Student: The target is UPF0146 protein TK1776, from Thermococci. Its site is mostly loops, with some helix and strand.

Target sequence: MPIEDFADFIASRVPKGKVVELGIGFQFKVALRLKELGYDVLAVDWNPASVEKAGELGINAVRDDLFSPNLELYRGVKALYSVRPTPEIVRSILELGKKLGVPVYILPLAGDVMPKTMRLINYRGLAIYVKDI

Starting minibinder: SEEEIKQWKESFFDSAPSFKGDMDAIRTGKLSKKEEEFLKRYAKILKRRAIELYHKIKKAGAVTEEIRKAYEAVQRQ

Predicted complex (target, then binder):
Amino acid sequence: MPIEDFADFIASRVPKGKVVELGIGFQFKVALRLKELGYDVLAVDWNPASVEKAGELGINAVRDDLFSPNLELYRGVKALYSVRPTPEIVRSILELGKKLGVPVYILPLAGDVMPKTMRLINYRGLAIYVKDI
Amino acid sequence: SEEEIKQWKESFFDSAPSFKGDMDAIRTGKLSKKEEEFLKRYAKILKRRAIELYHKIKKAGAVTEEIRKAYEAVQRQ
Repeated sequence: MPIEDFADFIASRVPKGKVVELGIGFQFKVALRLKELGYDVLAVDWNPASVEKAGELGINAVRDDLFSPNLELYRGVKALYSVRPTPEIVRSILELGKKLGVPVYILPLAGDVMPKTMRLINYRGLAIYVKDI
Repeated sequence: SEEEIKQWKESFFDSAPSFKGDMDAIRTGKLSKKEEEFLKRYAKILKRRAIELYHKIKKAGAVTEEIRKAYEAVQRQ
């Protein structure tokens, strides 16, 4: 199934407003679909090439270190999400969601193991992991 | 499965080019000490990921010439 269905899943649970994609890399389909659905999307990545490419596609993007995040970036955020994050940043994503008091949604790369504290939901064939507030 | 292999190949190539570019920025010495330190951490994560994915692709018998060449470049960094 199309990876964009992750955006539709998020839209089914999160009111319109600001959402932040953590570790966008070079997969932009989910962010673009959320923008199409009327969300205020901010993409965050360490990689300047990822941030530059996102900007070229009309995605607001900033460079930041998820191991020491700039909390100002997240003011007003409704949810955090990540598409195929490296395992090393998953704990930081969850810690950030807890600190901000918002839900976290992760669509992992096939074969990656997510923390047991996250709930697995199968949505249109996608294995989506959720941490509610 | 074919879908899993597709995902692994996509993520492998996303990790390999980004890692090389970040190492070039570190090598030129044009970054602040703070920027250099977090790029070095980030580069290690991407390298580890590229190596992991290569081995998954290899176990699945799906390594291509393009993947092999990219993997050799990753190992040289």

How do they meet?

Tutor: The binder's first helix lies along target F26, R84, L109 and A110, and its second along target W46, F67 and E88. All structures and binding effects here are inferred by computation, not observed.

Student: The first step is P17N/L39S. Binder P17, in helix one, has no steady contact, and L39, in helix two, grazes target R63. Gain, loss or no change?

Tutor: A large predicted gain. N17 rests against target F26, and S39 hydrogen-bonds to target W46 and R63. Binder D14 adds contacts with target G25 and the F26 backbone, and binder E35 reaches target W46. Removing proline may steady the helix, but neither swap is isolated. Both carry forward in the parent, the best design so far.

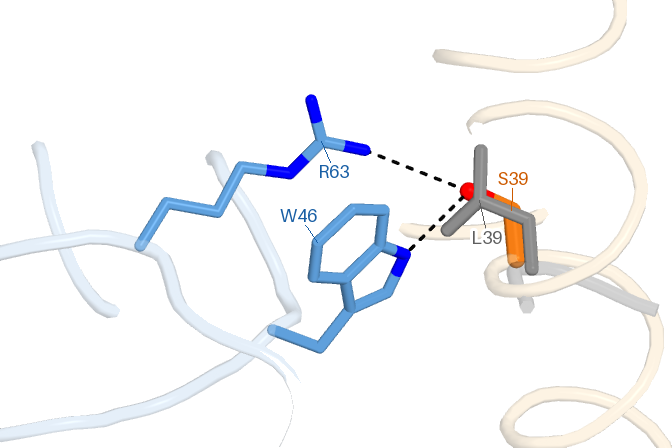
L39S beside target W46 and R63, with the old side chain gray, the new one orange and target residues blue. Here and below, any dashes link polar atoms that lie close in one sampled model; the text counts only contacts that most of the models share.

Student: Binder S11 touches target L109, while Y42 lies against target W46, D65 and F67, hydrogen-bonding to D65 and the L66 backbone. Would S11W/Y42I mature affinity?

Tutor: No, predicted affinity erodes sharply. No reliable bound arrangement emerges, so there are no new contacts to interpret. Losing tyrosine's ring and hydroxyl plausibly contributes.

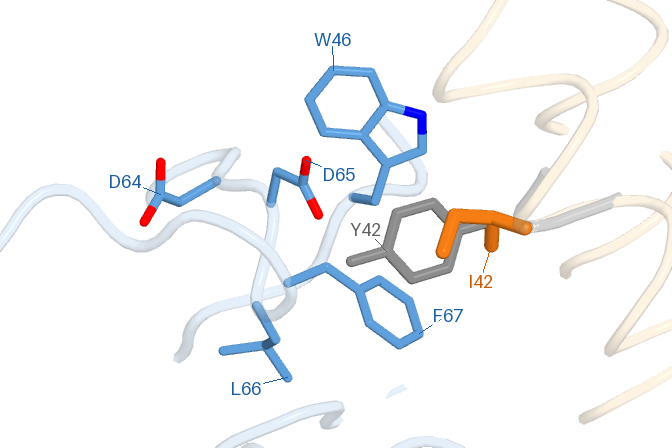
Y42I among target W46, D65, L66 and F67.

Student: In helix two, F38 touches target W46 and D65, and I45 touches target F67, T86 and E88. Would F38W/I45T be a gain or a loss?

Tutor: A large computed loss. W38 keeps the same partners, but T45 retains only target E88. A small polar residue may cover this patch poorly, though either swap could matter.

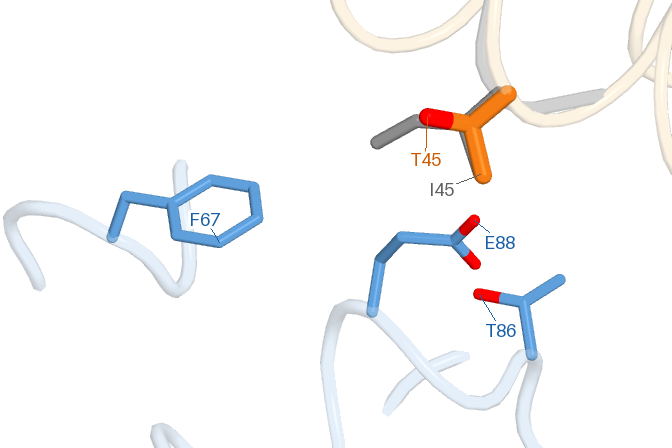
I45T beside target F67, T86 and E88.

Student: Binder A25 brushes target P48, and Y42 holds its hydrogen bonds beside target W46. Gain, loss or no change from A25K/Y42R?

Tutor: A large predicted loss. K25 leans on target P48, and R42 touches target W46 and forms a salt bridge with D45. That apparently cannot replace tyrosine's network, and binder D14 also lets go of target G25 and F26.

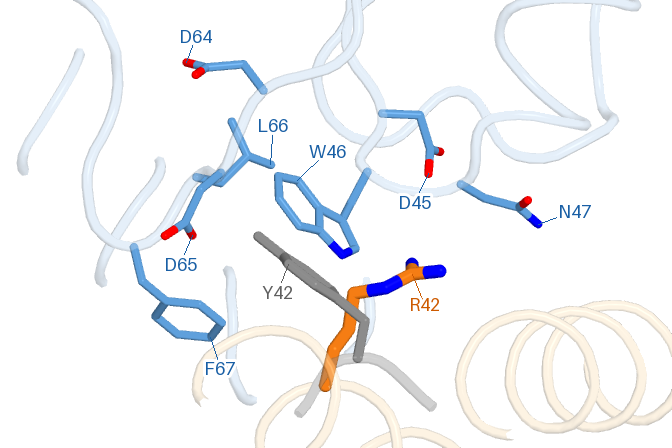
Y42R among target D45, W46, D65, L66 and F67.

Student: Would I45V alone, at the contact with target F67, T86 and E88, mature affinity?

Tutor: No, modelled affinity falls steeply. V45 keeps target T86 and E88 but loses F67. Isoleucine's extra carbon probably supplies the reach to that aromatic ring.

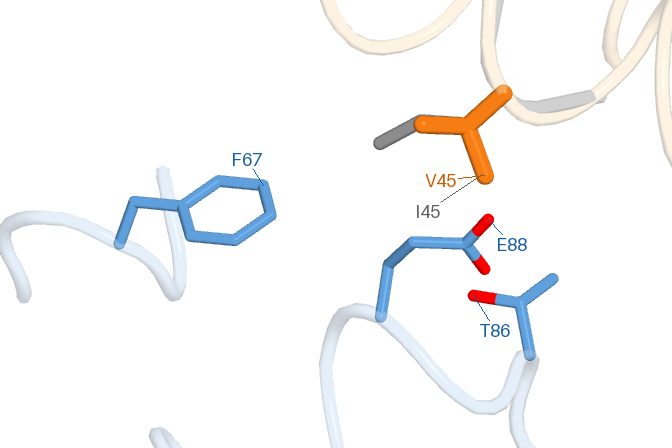
I45V beside target F67, T86 and E88.

Student: Is S11W alone, where serine meets target L109, a gain or a loss?

Tutor: A predicted loss, although W11 adds target Q27, V83 and R84, including a hydrogen bond to the R84 backbone. The contacts don't explain it; perhaps the ring crowds the site. The drop is milder than with S11W/Y42I, suggesting Y42I does harm of its own.

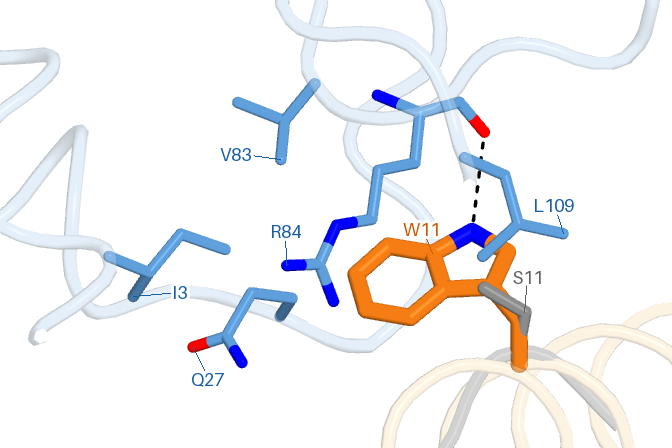
S11W among target Q27, V83, R84 and L109.

Student: I45L rearranges the branching against target F67, T86 and E88. Gain, loss or no change?

Tutor: A computed loss. L45 keeps target F67 and E88 but misses T86, while binder R49 picks up target P87. Shape seems to matter as well as hydrophobicity.

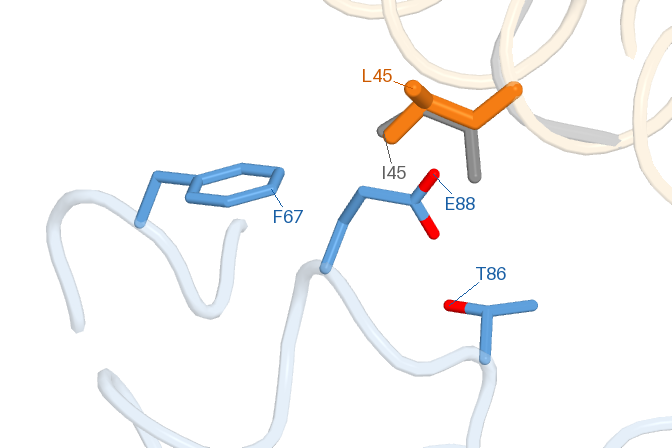
I45L beside target F67, T86 and E88.

Student: Binder D22 touches target N47, and R49 forms a salt bridge with target D112. Is D22L/R49Q affinity-maturing?

Tutor: No, predicted affinity stays about flat. L22 still meets target N47, Q49 trades the bridge for contact with target T86, and binder E35 reaches target R63. The bridge may be dispensable, or its loss offset.

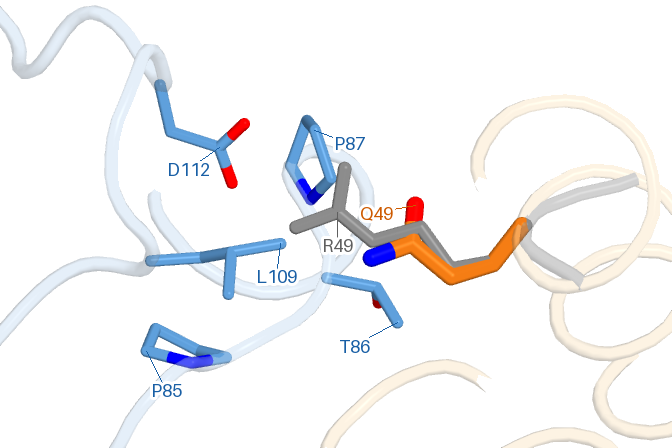
R49Q near target T86 and D112.

Student: Would S11T, next to target L109, help or hurt binding?

Tutor: Neither, by prediction. T11 keeps that contact, and binder R49 gains a hydrogen bond to the target's P85 backbone. One extra methyl group apparently fits.

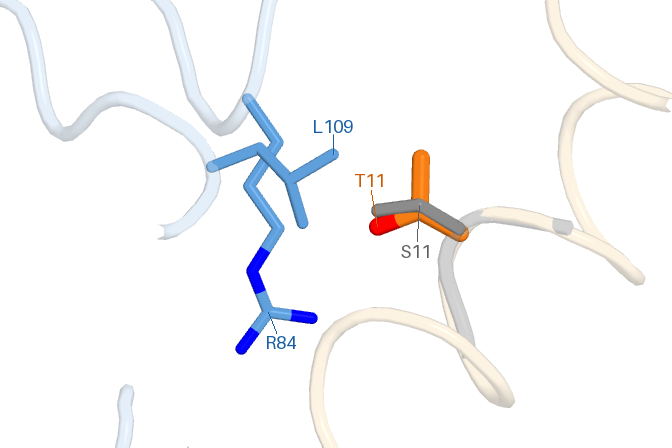
S11T beside target R84 and L109.

Student: D22K/I45K puts lysines where the binder meets target N47 and the F67, T86 and E88 patch. Gain, loss or no change?

Tutor: A large predicted loss, with no dependable model of the complex. A charge at position 45 probably suits the patch poorly despite target E88 nearby, though D22K may contribute.

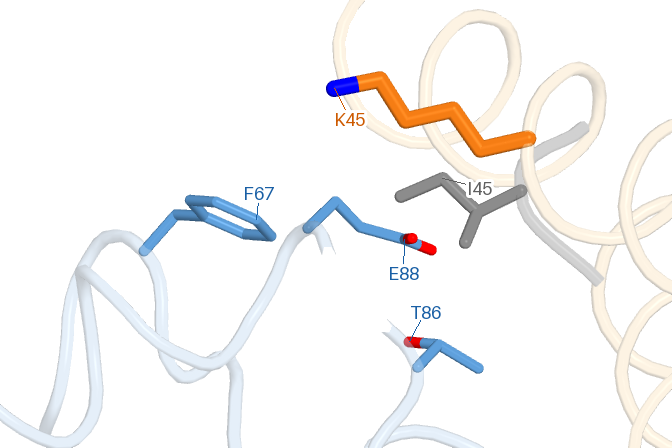
I45K near target F67, T86 and E88.

Student: In helix one, S18 hydrogen-bonds to target N47. Would S18L mature affinity?

Tutor: No, computed affinity hardly moves. L18 touches target G25, F26 and N47, with a backbone hydrogen bond to N47. Binder D22 also bonds to that asparagine, but D14 loses target G25, so the changes may cancel.

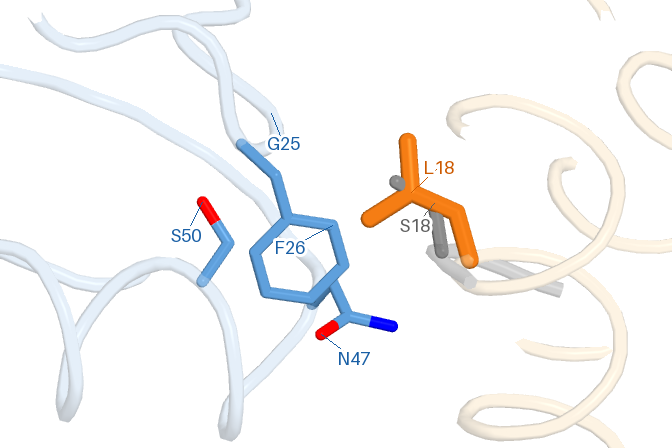
S18L among target G25, F26 and N47.

Student: Binder D14 touches target G25 and F26 and hydrogen-bonds to the F26 backbone, while N17 also meets that phenylalanine. Is D14N/N17M a gain or a loss?

Tutor: Neither is predicted. Both new residues touch target F26, but N14 drops the other interactions. New links from binder S18 to target N47 and binder R49 to target P87 may compensate.

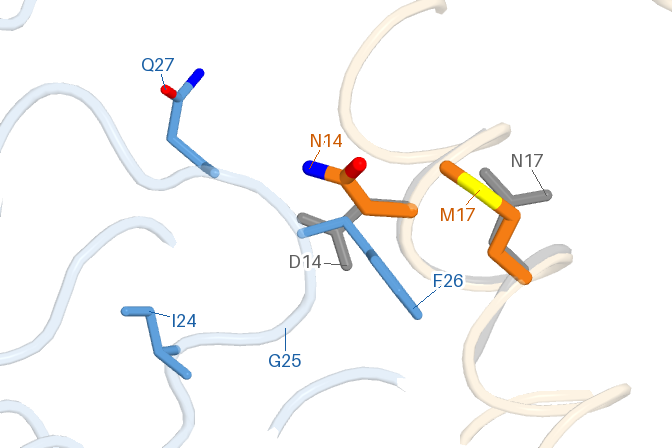
D14N/N17M beside target G25 and F26.

Student: D14S/D22V replaces the aspartates facing target G25, F26 and N47. Gain, loss or no change?

Tutor: A large modelled loss. V22 keeps target N47, but S14 only skims target G25 and F26. Binder Y42 loses target D65 and L66, although F38 gains target F67 and R49 gains target P87. Serine may be too short, letting the binder shift, but the swaps aren't separated.

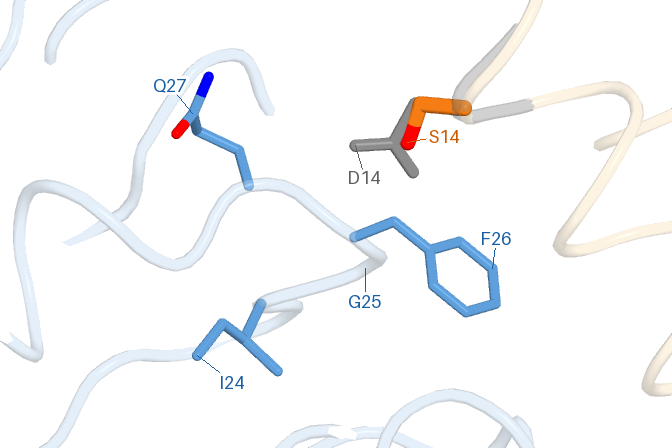
D14S beside target G25 and F26.

Student: Would S11Q/D14Y, at the contacts with target L109, G25 and F26, mature affinity?

Tutor: No, expected affinity erodes. Those contacts persist, but the hydrogen bond to target F26 goes. Binder N17 and E35 lose target F26 and W46 respectively, while R49 gains target P87. The larger side chains may disturb how the helices sit.

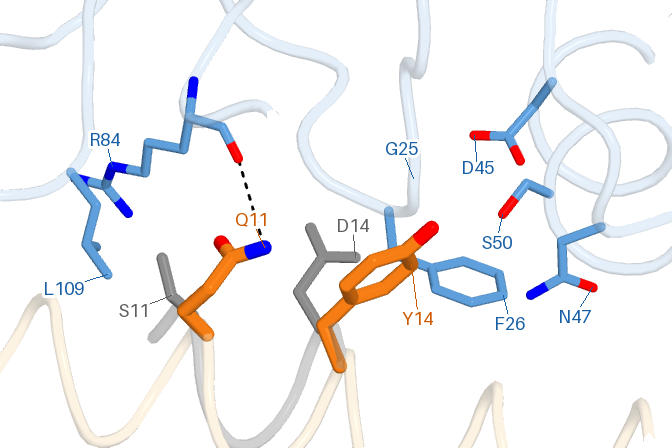
S11Q/D14Y among target G25, F26, R84 and L109.

Student: Near the binder's beginning, E3 just brushes target M1. Would E3D be a gain or a loss?

Tutor: Neither one, as computed. D3 has no lasting contact, so this position is probably peripheral.

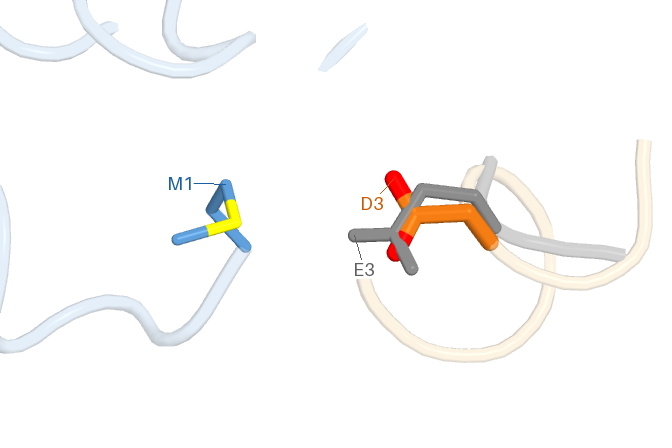
E3D near target M1.

Student: Binder F38 rests against target W46 and D65. Gain, loss or no change from F38I?

Tutor: A predicted gain, and this becomes the parent. I38 has the same partners, so contacts alone don't explain it. A compact aliphatic group may fit better beside target W46 than a ring does.

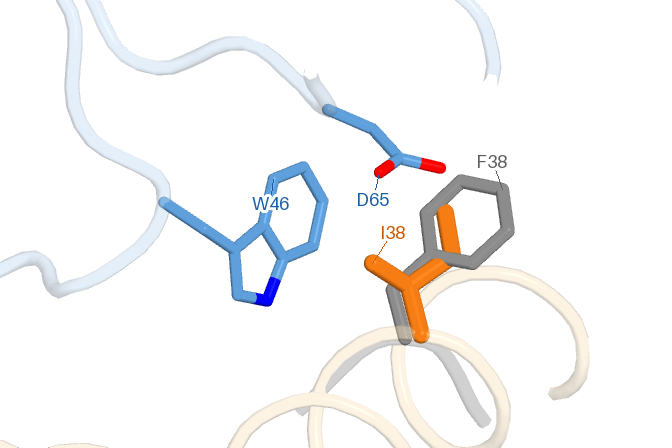
F38I beside target W46 and D65.

Student: Which design ranks highest overall?

Tutor: P17N/F38I/L39S, predicted to bind far better than the start, with a confidently modelled interface.

Its sequence: SEEEIKQWKESFFDSANSFKGDMDAIRTGKLSKKEEEISKRYAKILKRRAIELYHKIKKAGAVTEEIRKAYEAVQRQ

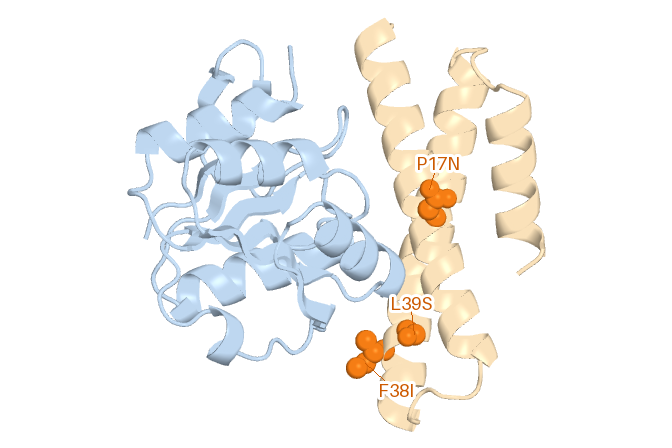
The whole final complex, with the target pale blue, the binder pale orange and the P17N/F38I/L39S side chains as orange spheres.

Student: So what does this target want from a binder?

Tutor: On helix two, the predictions favor isoleucine at 45, spanning target F67, T86 and E88, and tyrosine at 42, hydrogen-bonding to target D65 and L66. Beside target W46, they prefer isoleucine to phenylalanine at 38, and they favor serine at 39 together with asparagine at 17.

On helix one, they favor a small serine or threonine at 11, against target L109, and aspartate at 14, against target F26, with asparagine tolerated alongside N17M. Binder positions 3, 18, 22 and 49 each accept some change.

They argue against tryptophan at 11 and even conservative swaps at 45. Judging from paired swaps, they also disfavor replacing Y42 or putting serine or tyrosine at 14. Fit appears to count for more than added contacts.